# Mutating a minibinder against an acyl-CoA hydrolase

The target is an acyl-CoA hydrolase from Lacticaseibacillus, or possibly one domain of it.

Target sequence: MVKMHDTLAVSSYRVFPGMLNAHQTLFGGQIFTWIDDVSSIAAQRLGRRGLATGSLDMVHLAAPVKMGDALVIRCMVSGVGHRSLEVFIQLIGEHLATGERFQVGTAFATFVARHKEDGPLPPVEAESEFEKRLLAGYDERRADYRKINASFGEVPLD

Starting binder: MRRRRRRWRSAPLSREQFREGLRIIGEFLEDFPDDFQYYYIDRILARRSDDGWIFVATLYGKNSDRPRLIVVQRRGDEVKVYVSS

The two are predicted to dock like this:
Amino acid sequence: MVKMHDTLAVSSYRVFPGMLNAHQTLFGGQIFTWIDDVSSIAAQRLGRRGLATGSLDMVHLAAPVKMGDALVIRCMVSGVGHRSLEVFIQLIGEHLATGERFQVGTAFATFVARHKEDGPLPPVEAESEFEKRLLAGYDERRADYRKINASFGEVPLD
Amino acid sequence: MRRRRRRWRSAPLSREQFREGLRIIGEFLEDFPDDFQYYYIDRILARRSDDGWIFVATLYGKNSDRPRLIVVQRRGDEVKVYVSS
Repeated sequence: MVKMHDTLAVSSYRVFPGMLNAHQTLFGGQIFTWIDDVSSIAAQRLGRRGLATGSLDMVHLAAPVKMGDALVIRCMVSGVGHRSLEVFIQLIGEHLATGERFQVGTAFATFVARHKEDGPLPPVEAESEFEKRLLAGYDERRADYRKINASFGEVPLD
Repeated sequence: MRRRRRRWRSAPLSREQFREGLRIIGEFLEDFPDDFQYYYIDRILARRSDDGWIFVATLYGKNSDRPRLIVVQRRGDEVKVYVSS
């Protein structure tokens, strides 16, 4: 058993001019890259093995991040399958001049073990009420991901 | 003439490849007509293909009730981005 809170990874990033899009907000591609960076640390804290990101899911982006803001990314393992695990991602903005925080968004990431010879992933243990709710929702979220995968089989290429 | 189930191979990408695809998707999302503050993505999914890789993302915009698919495809040294709907 691995405690969910022991997988917590948190990073803070400052916005610099080279990271801005034409709308003067933090570039979405940069946000996604940072999500993968921080979520991979949380995933590694559970798996302790070769892992690869397979998907990013249920991405809600509710507010922009601008010059003068920081972006805090908090990631924690939210569910474990046989050879895959899920990480919950919370994006929190901070106005650096005042310290005021605001919700930027949320997402989930799925990581898969690169080598099946490593055996099954260890299970996780929830302690807080939030962790319990997050873990309890895992099976349903995974079923939803599978439905979306099936729809992708219809995508025409060329 | 397509084999629907064989266009994609099940395999994770390298971390660098996954990050490149995410960056390109993020760049493309900046040009959508919807308010970027209110968009939702069901899934950004990456798969290997015979000669590279493909990313598929489903986007719901603030003013749209139908998903739009964004496809980023690498074929050899070329990367293409297009919308399939």

All structures and binding effects here are computed predictions, not experimental findings.

1. L69R makes predicted binding stronger. On the binder's fourth strand, leucine rests against the target's F152 and V155. Arginine keeps the F152 contact and hydrogen-bonds to the target backbone at S151 and F152, so the gain probably comes from pairing a greasy stem with a polar tip. This mutant becomes the parent.

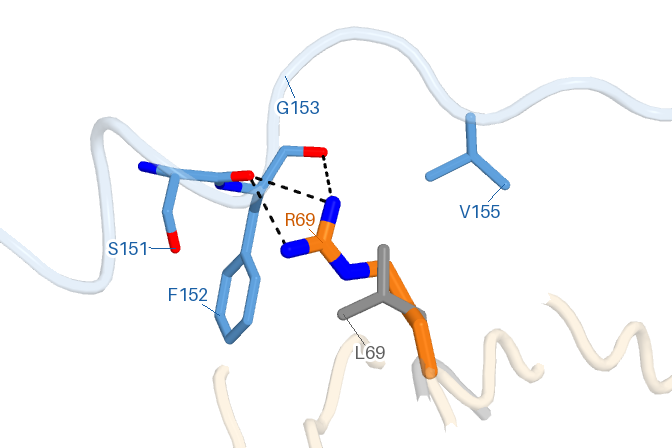
L69R beside the target's S151, F152, G153 and V155, with the old side chain gray, the new one orange and target residues blue. Dashes in these pictures mark polar contacts in a single prediction; the discussion ignores those that don't recur across predictions.

2. E27Y+I41L+I44T+Q73H is predicted to bind far more weakly, and the parent stays. On the binder's second strand, I44 touches the target's F32 and L56, while the smaller, polar threonine loses F32. The nearby backbone hydrogen bond from binder A46 to target G54 also goes. Poorer packing along this strand may be responsible, but no mutation is isolated.

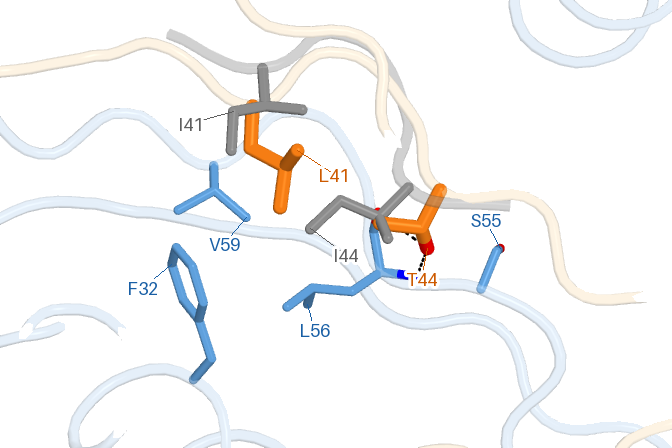
I41L and I44T with the target's F32, S55, L56 and V59.

3. With G26N+Y38V+Y40Q+L45N, predicted binding is far weaker, and the binder cannot be placed reliably. In the parent, Y38 and Y40 cover the target from M58 to H60 and from A62 to P64, and L45 meets its F152. Losing so much nonpolar surface could explain the result, as could crowding where G26 approaches the target. The set is dropped.

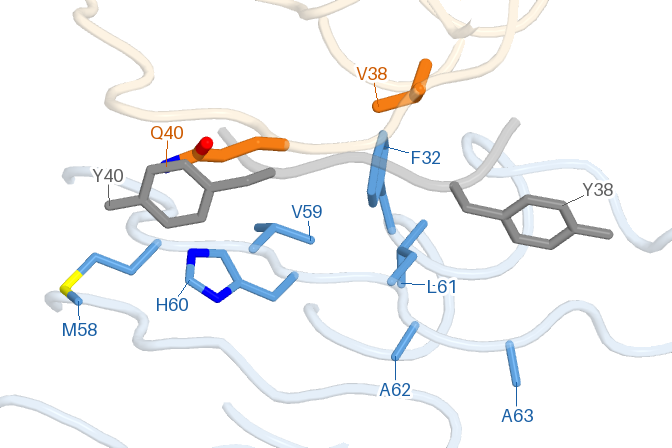
Y40Q and Y38V near the target's F32 and residues M58 through A63.

4. E30D+Q37K+T58V+R68L weakens predicted binding and is discarded. Aspartate keeps the glutamate's hydrogen bonds to the target's N21 and G28. In a binder loop, K37 trades a hydrogen bond to target T25 for contact with H23, while binder L29 loses target F32. Either loss might matter, but the mutations cannot be judged separately.

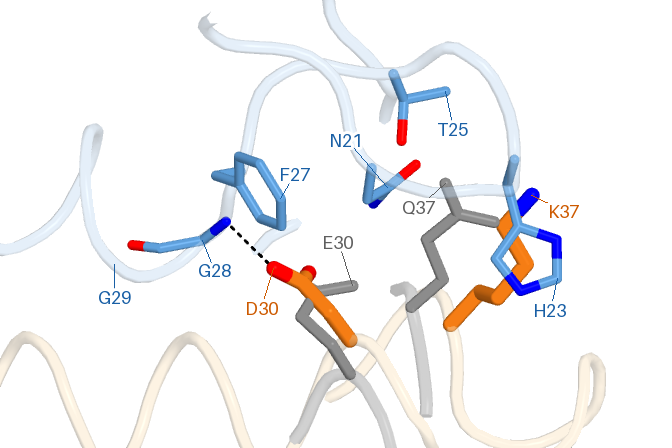
E30D and Q37K among the target's N21, H23, T25, F27, G28 and G29.

5. Y39I gives stronger predicted binding and becomes the parent. On the binder's first strand, isoleucine keeps the backbone hydrogen bond to target L61 but gives up the tyrosine's packing against it. Farther off, binder R19 gains a salt bridge to target D36. The local contacts don't explain the gain, though isoleucine's preference for strands may help.

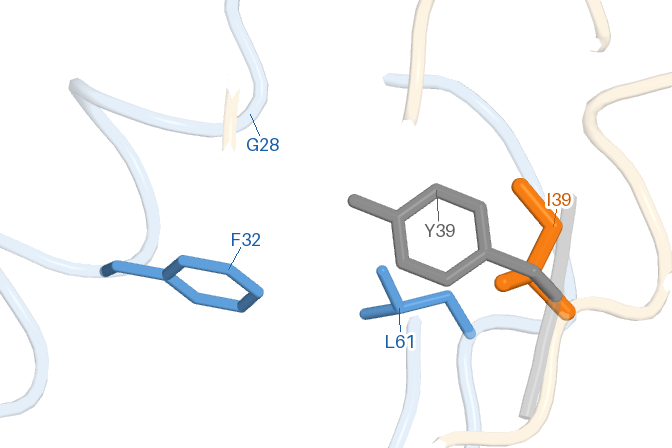
Y39I with the target's G28, F32 and L61.

6. Predicted binding is weaker with L45K, so leucine stays. It sits on the second strand against the target's F152, whereas lysine only grazes G54, S55 and N149. Binder A46 also loses its backbone bond to target G54. A nonpolar side chain seems to suit this spot beside the aromatic ring.

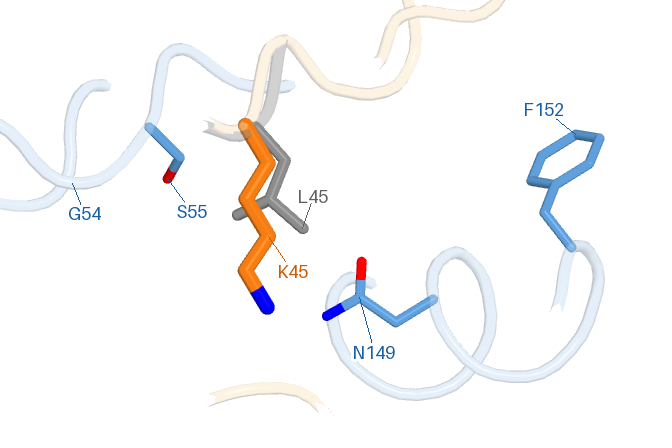
L45K near the target's G54, S55, N149 and F152.

7. I41K leaves predicted binding far weaker, with no dependable placement of the binder, and is rejected. The parent's isoleucine nestles against the target's F32 and V59 while its backbone pairs with M58 and V59. Burying a charge in that greasy patch is probably too costly.

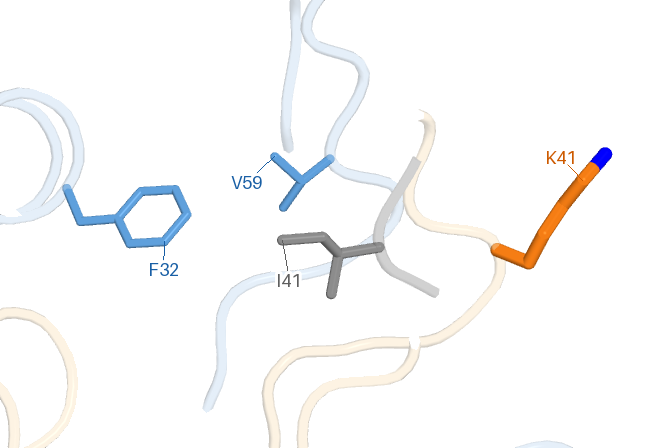
I41K, laid onto the parent's pose, beside the target's F32 and V59.

8. F18W leaves predicted binding about the same. On the binder's first helix, phenylalanine touches the target's D36, T53 and S55. Tryptophan hydrogen-bonds to D36 and lies along T53 through L56, but binder L22 loses target L56, so gains and losses may cancel. The parent keeps F18.

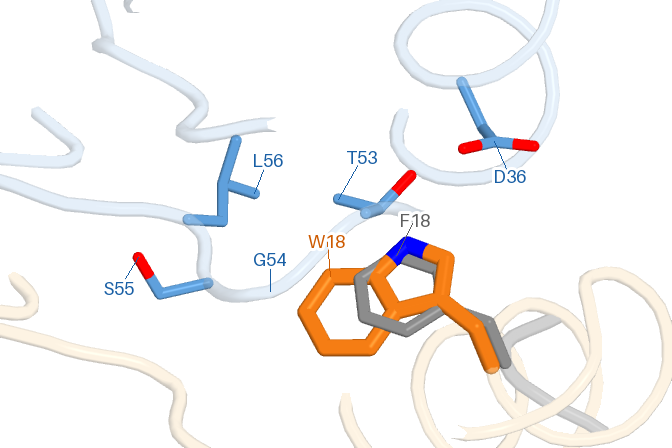
F18W with the target's D36 and residues T53 through L56.

9. D42Y is far weaker in predicted binding and is not kept. In the loop between the first two strands, both residues bond to the backbone of target M58 and touch I148. Binder R43, next door, loses target F152. The bulky ring may disturb a turn that suits aspartate, though the contacts explain little of so large a drop.

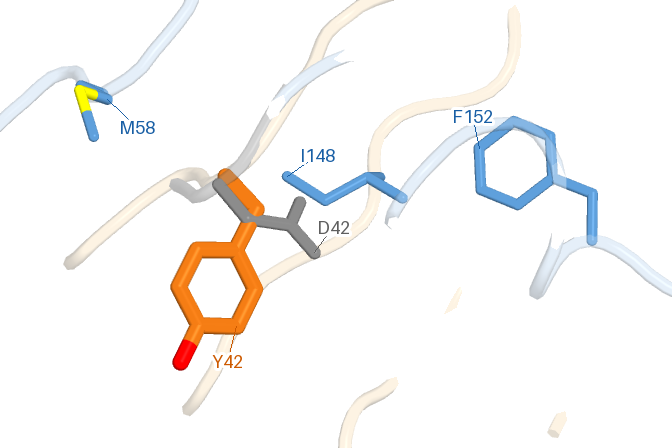
D42Y beside the target's M58, I148 and F152.

10. For I41L, predicted binding is weaker, and isoleucine stays. Leucine preserves the backbone pairing and the contact with target V59 but loses F32. It does reach F32 in mutant 2, so the fit depends on context. Isoleucine's branching near the backbone may simply suit this strand better.

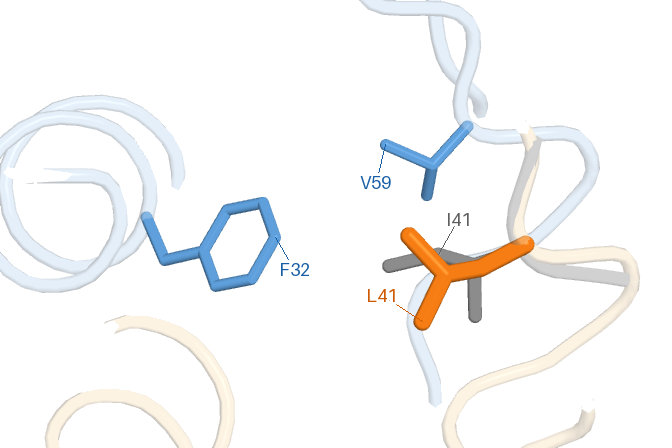
I41L next to the target's F32 and V59.

11. E30L also weakens predicted binding and is set aside. From the first helix, glutamate hydrogen-bonds to the target's N21 and the backbone of G28. Leucine touches N21 and F27 but can make neither bond, which suggests that polar contacts matter more here than added grease.

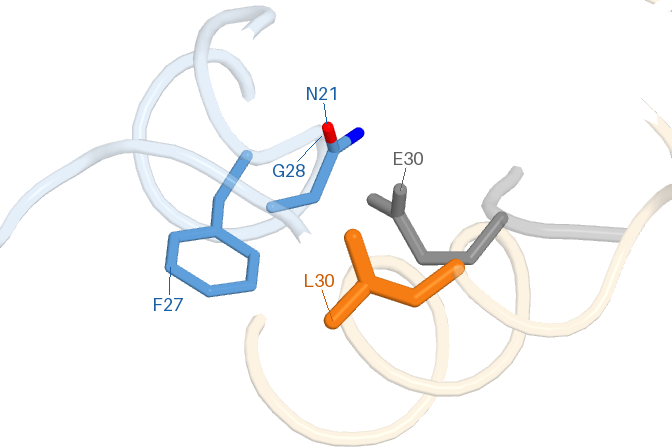
E30L with the target's N21, F27 and G28.

12. Y40P yields weaker predicted binding, leaving the parent unchanged. On the first strand, tyrosine lies across the target's M58 and H60, and proline reaches only H60. Binder I39 also loses its backbone bond to target L61, plausibly because proline distorts the strand.

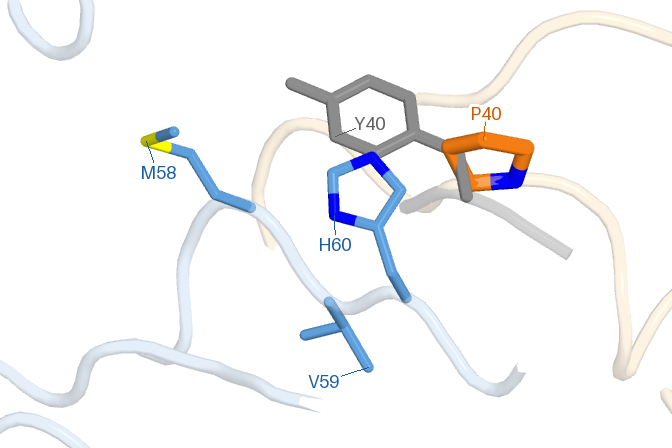
Y40P against the target's M58, V59 and H60.

13. Predicted binding is far weaker for W8F+R15N+D42Y+Q73R, which is discarded. On the first helix, R15 forms salt bridges with the target's D36 and D37 and a hydrogen bond with S40. Neutral asparagine gives these up for a hydrogen bond to target R114. That looks costly, but D42Y alone causes a large drop, so R15N's share is unknown.

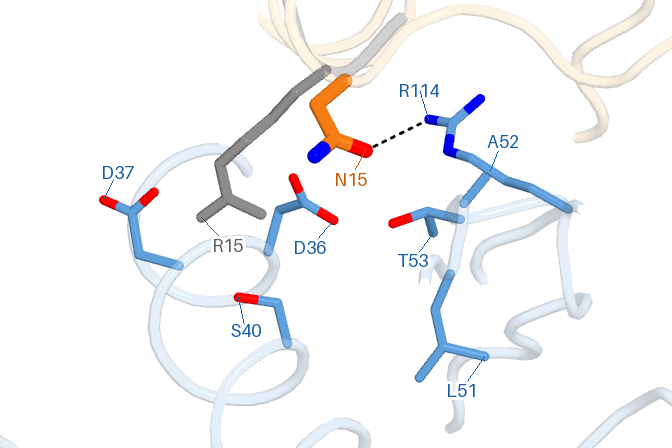
R15N among the target's D36, D37, S40, L51, A52, T53 and R114.

14. R3L+L22I+E27R+E30D strengthens predicted binding and becomes the parent. In the binder's N-terminal tail, R3 has no lasting contact, while leucine meets the target's nonpolar V155 and L157. I22 keeps target F32 and L56, and R27, like the glutamate before it, has no steady partner. D30 retains its hydrogen bonds and adds contact with target F27 and a backbone bond to H23. The tail and D30 are plausible contributors, but neither is isolated, and E30D also appears in the weaker mutant 4.

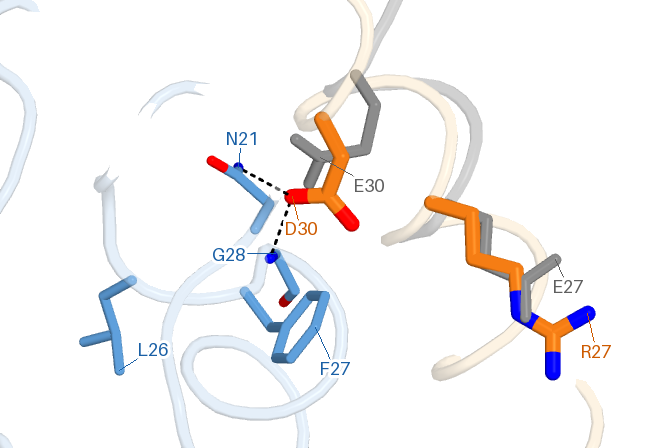
E30D and E27R near the target's N21, L26, F27 and G28.

15. F18V makes predicted binding weaker, so phenylalanine stays. Valine keeps target T53 but no longer reaches D36, and binder I22 loses target L56. Since tryptophan is tolerated, this site seems to need a large side chain to fill it.

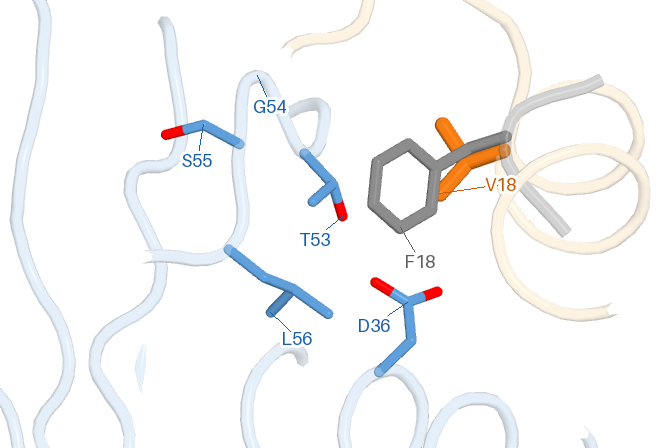
F18V with the target's D36 and residues T53 through L56.

16. M1I makes no real difference to predicted binding and is not carried forward. At the binder's tip, methionine only brushes the target's P156 through D158. Isoleucine settles against L157, but binder R2 loses target P156, perhaps an even trade.

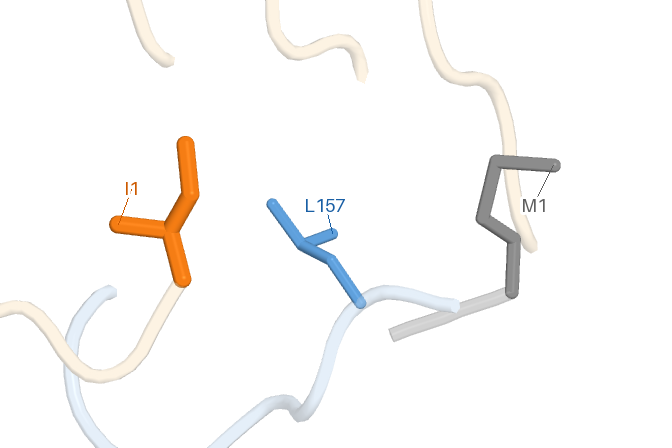
M1I beside the target's L157, with the parent laid onto the mutant's pose.

The best design is mutant 14, which carries R3L+L22I+E27R+E30D+Y39I+L69R. It is predicted to bind far more strongly than the starting binder, with a confidently modelled interface.

Final binder: MRLRRRRWRSAPLSREQFREGIRIIGRFLDDFPDDFQYIYIDRILARRSDDGWIFVATLYGKNSDRPRRIVVQRRGDEVKVYVSS

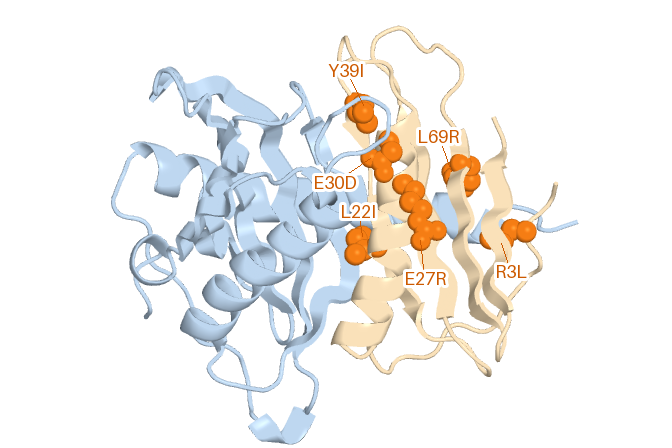
The final complex, with the target pale blue, the binder pale orange and side chains that differ from the start as orange spheres.

The predictions favor a binder whose residues 39 to 46 pair backbone to backbone with the target between G54 and L61. Along that stretch, they favor isoleucine at binder positions 39 and 41 and retaining Y40, D42 and L45. Binder I22 and I44 cover the target's greasy F32 and L56, while R43, L45 and R69 surround its F152, where arginine at 69 does better than leucine.

On the first helix, the predictions favor a large aromatic at 18 and an acidic hydrogen-bonding residue at 30, facing target N21 and G28. The best design also keeps R15 and R19 opposite the target's acidic D36 and D37 and puts L3 against its V155 and L157, though none of these is tested alone. The changes to avoid are lysine at binder position 41 or 45, proline at 40, tyrosine at 42, leucine at 30 or 41, and a small side chain at 18.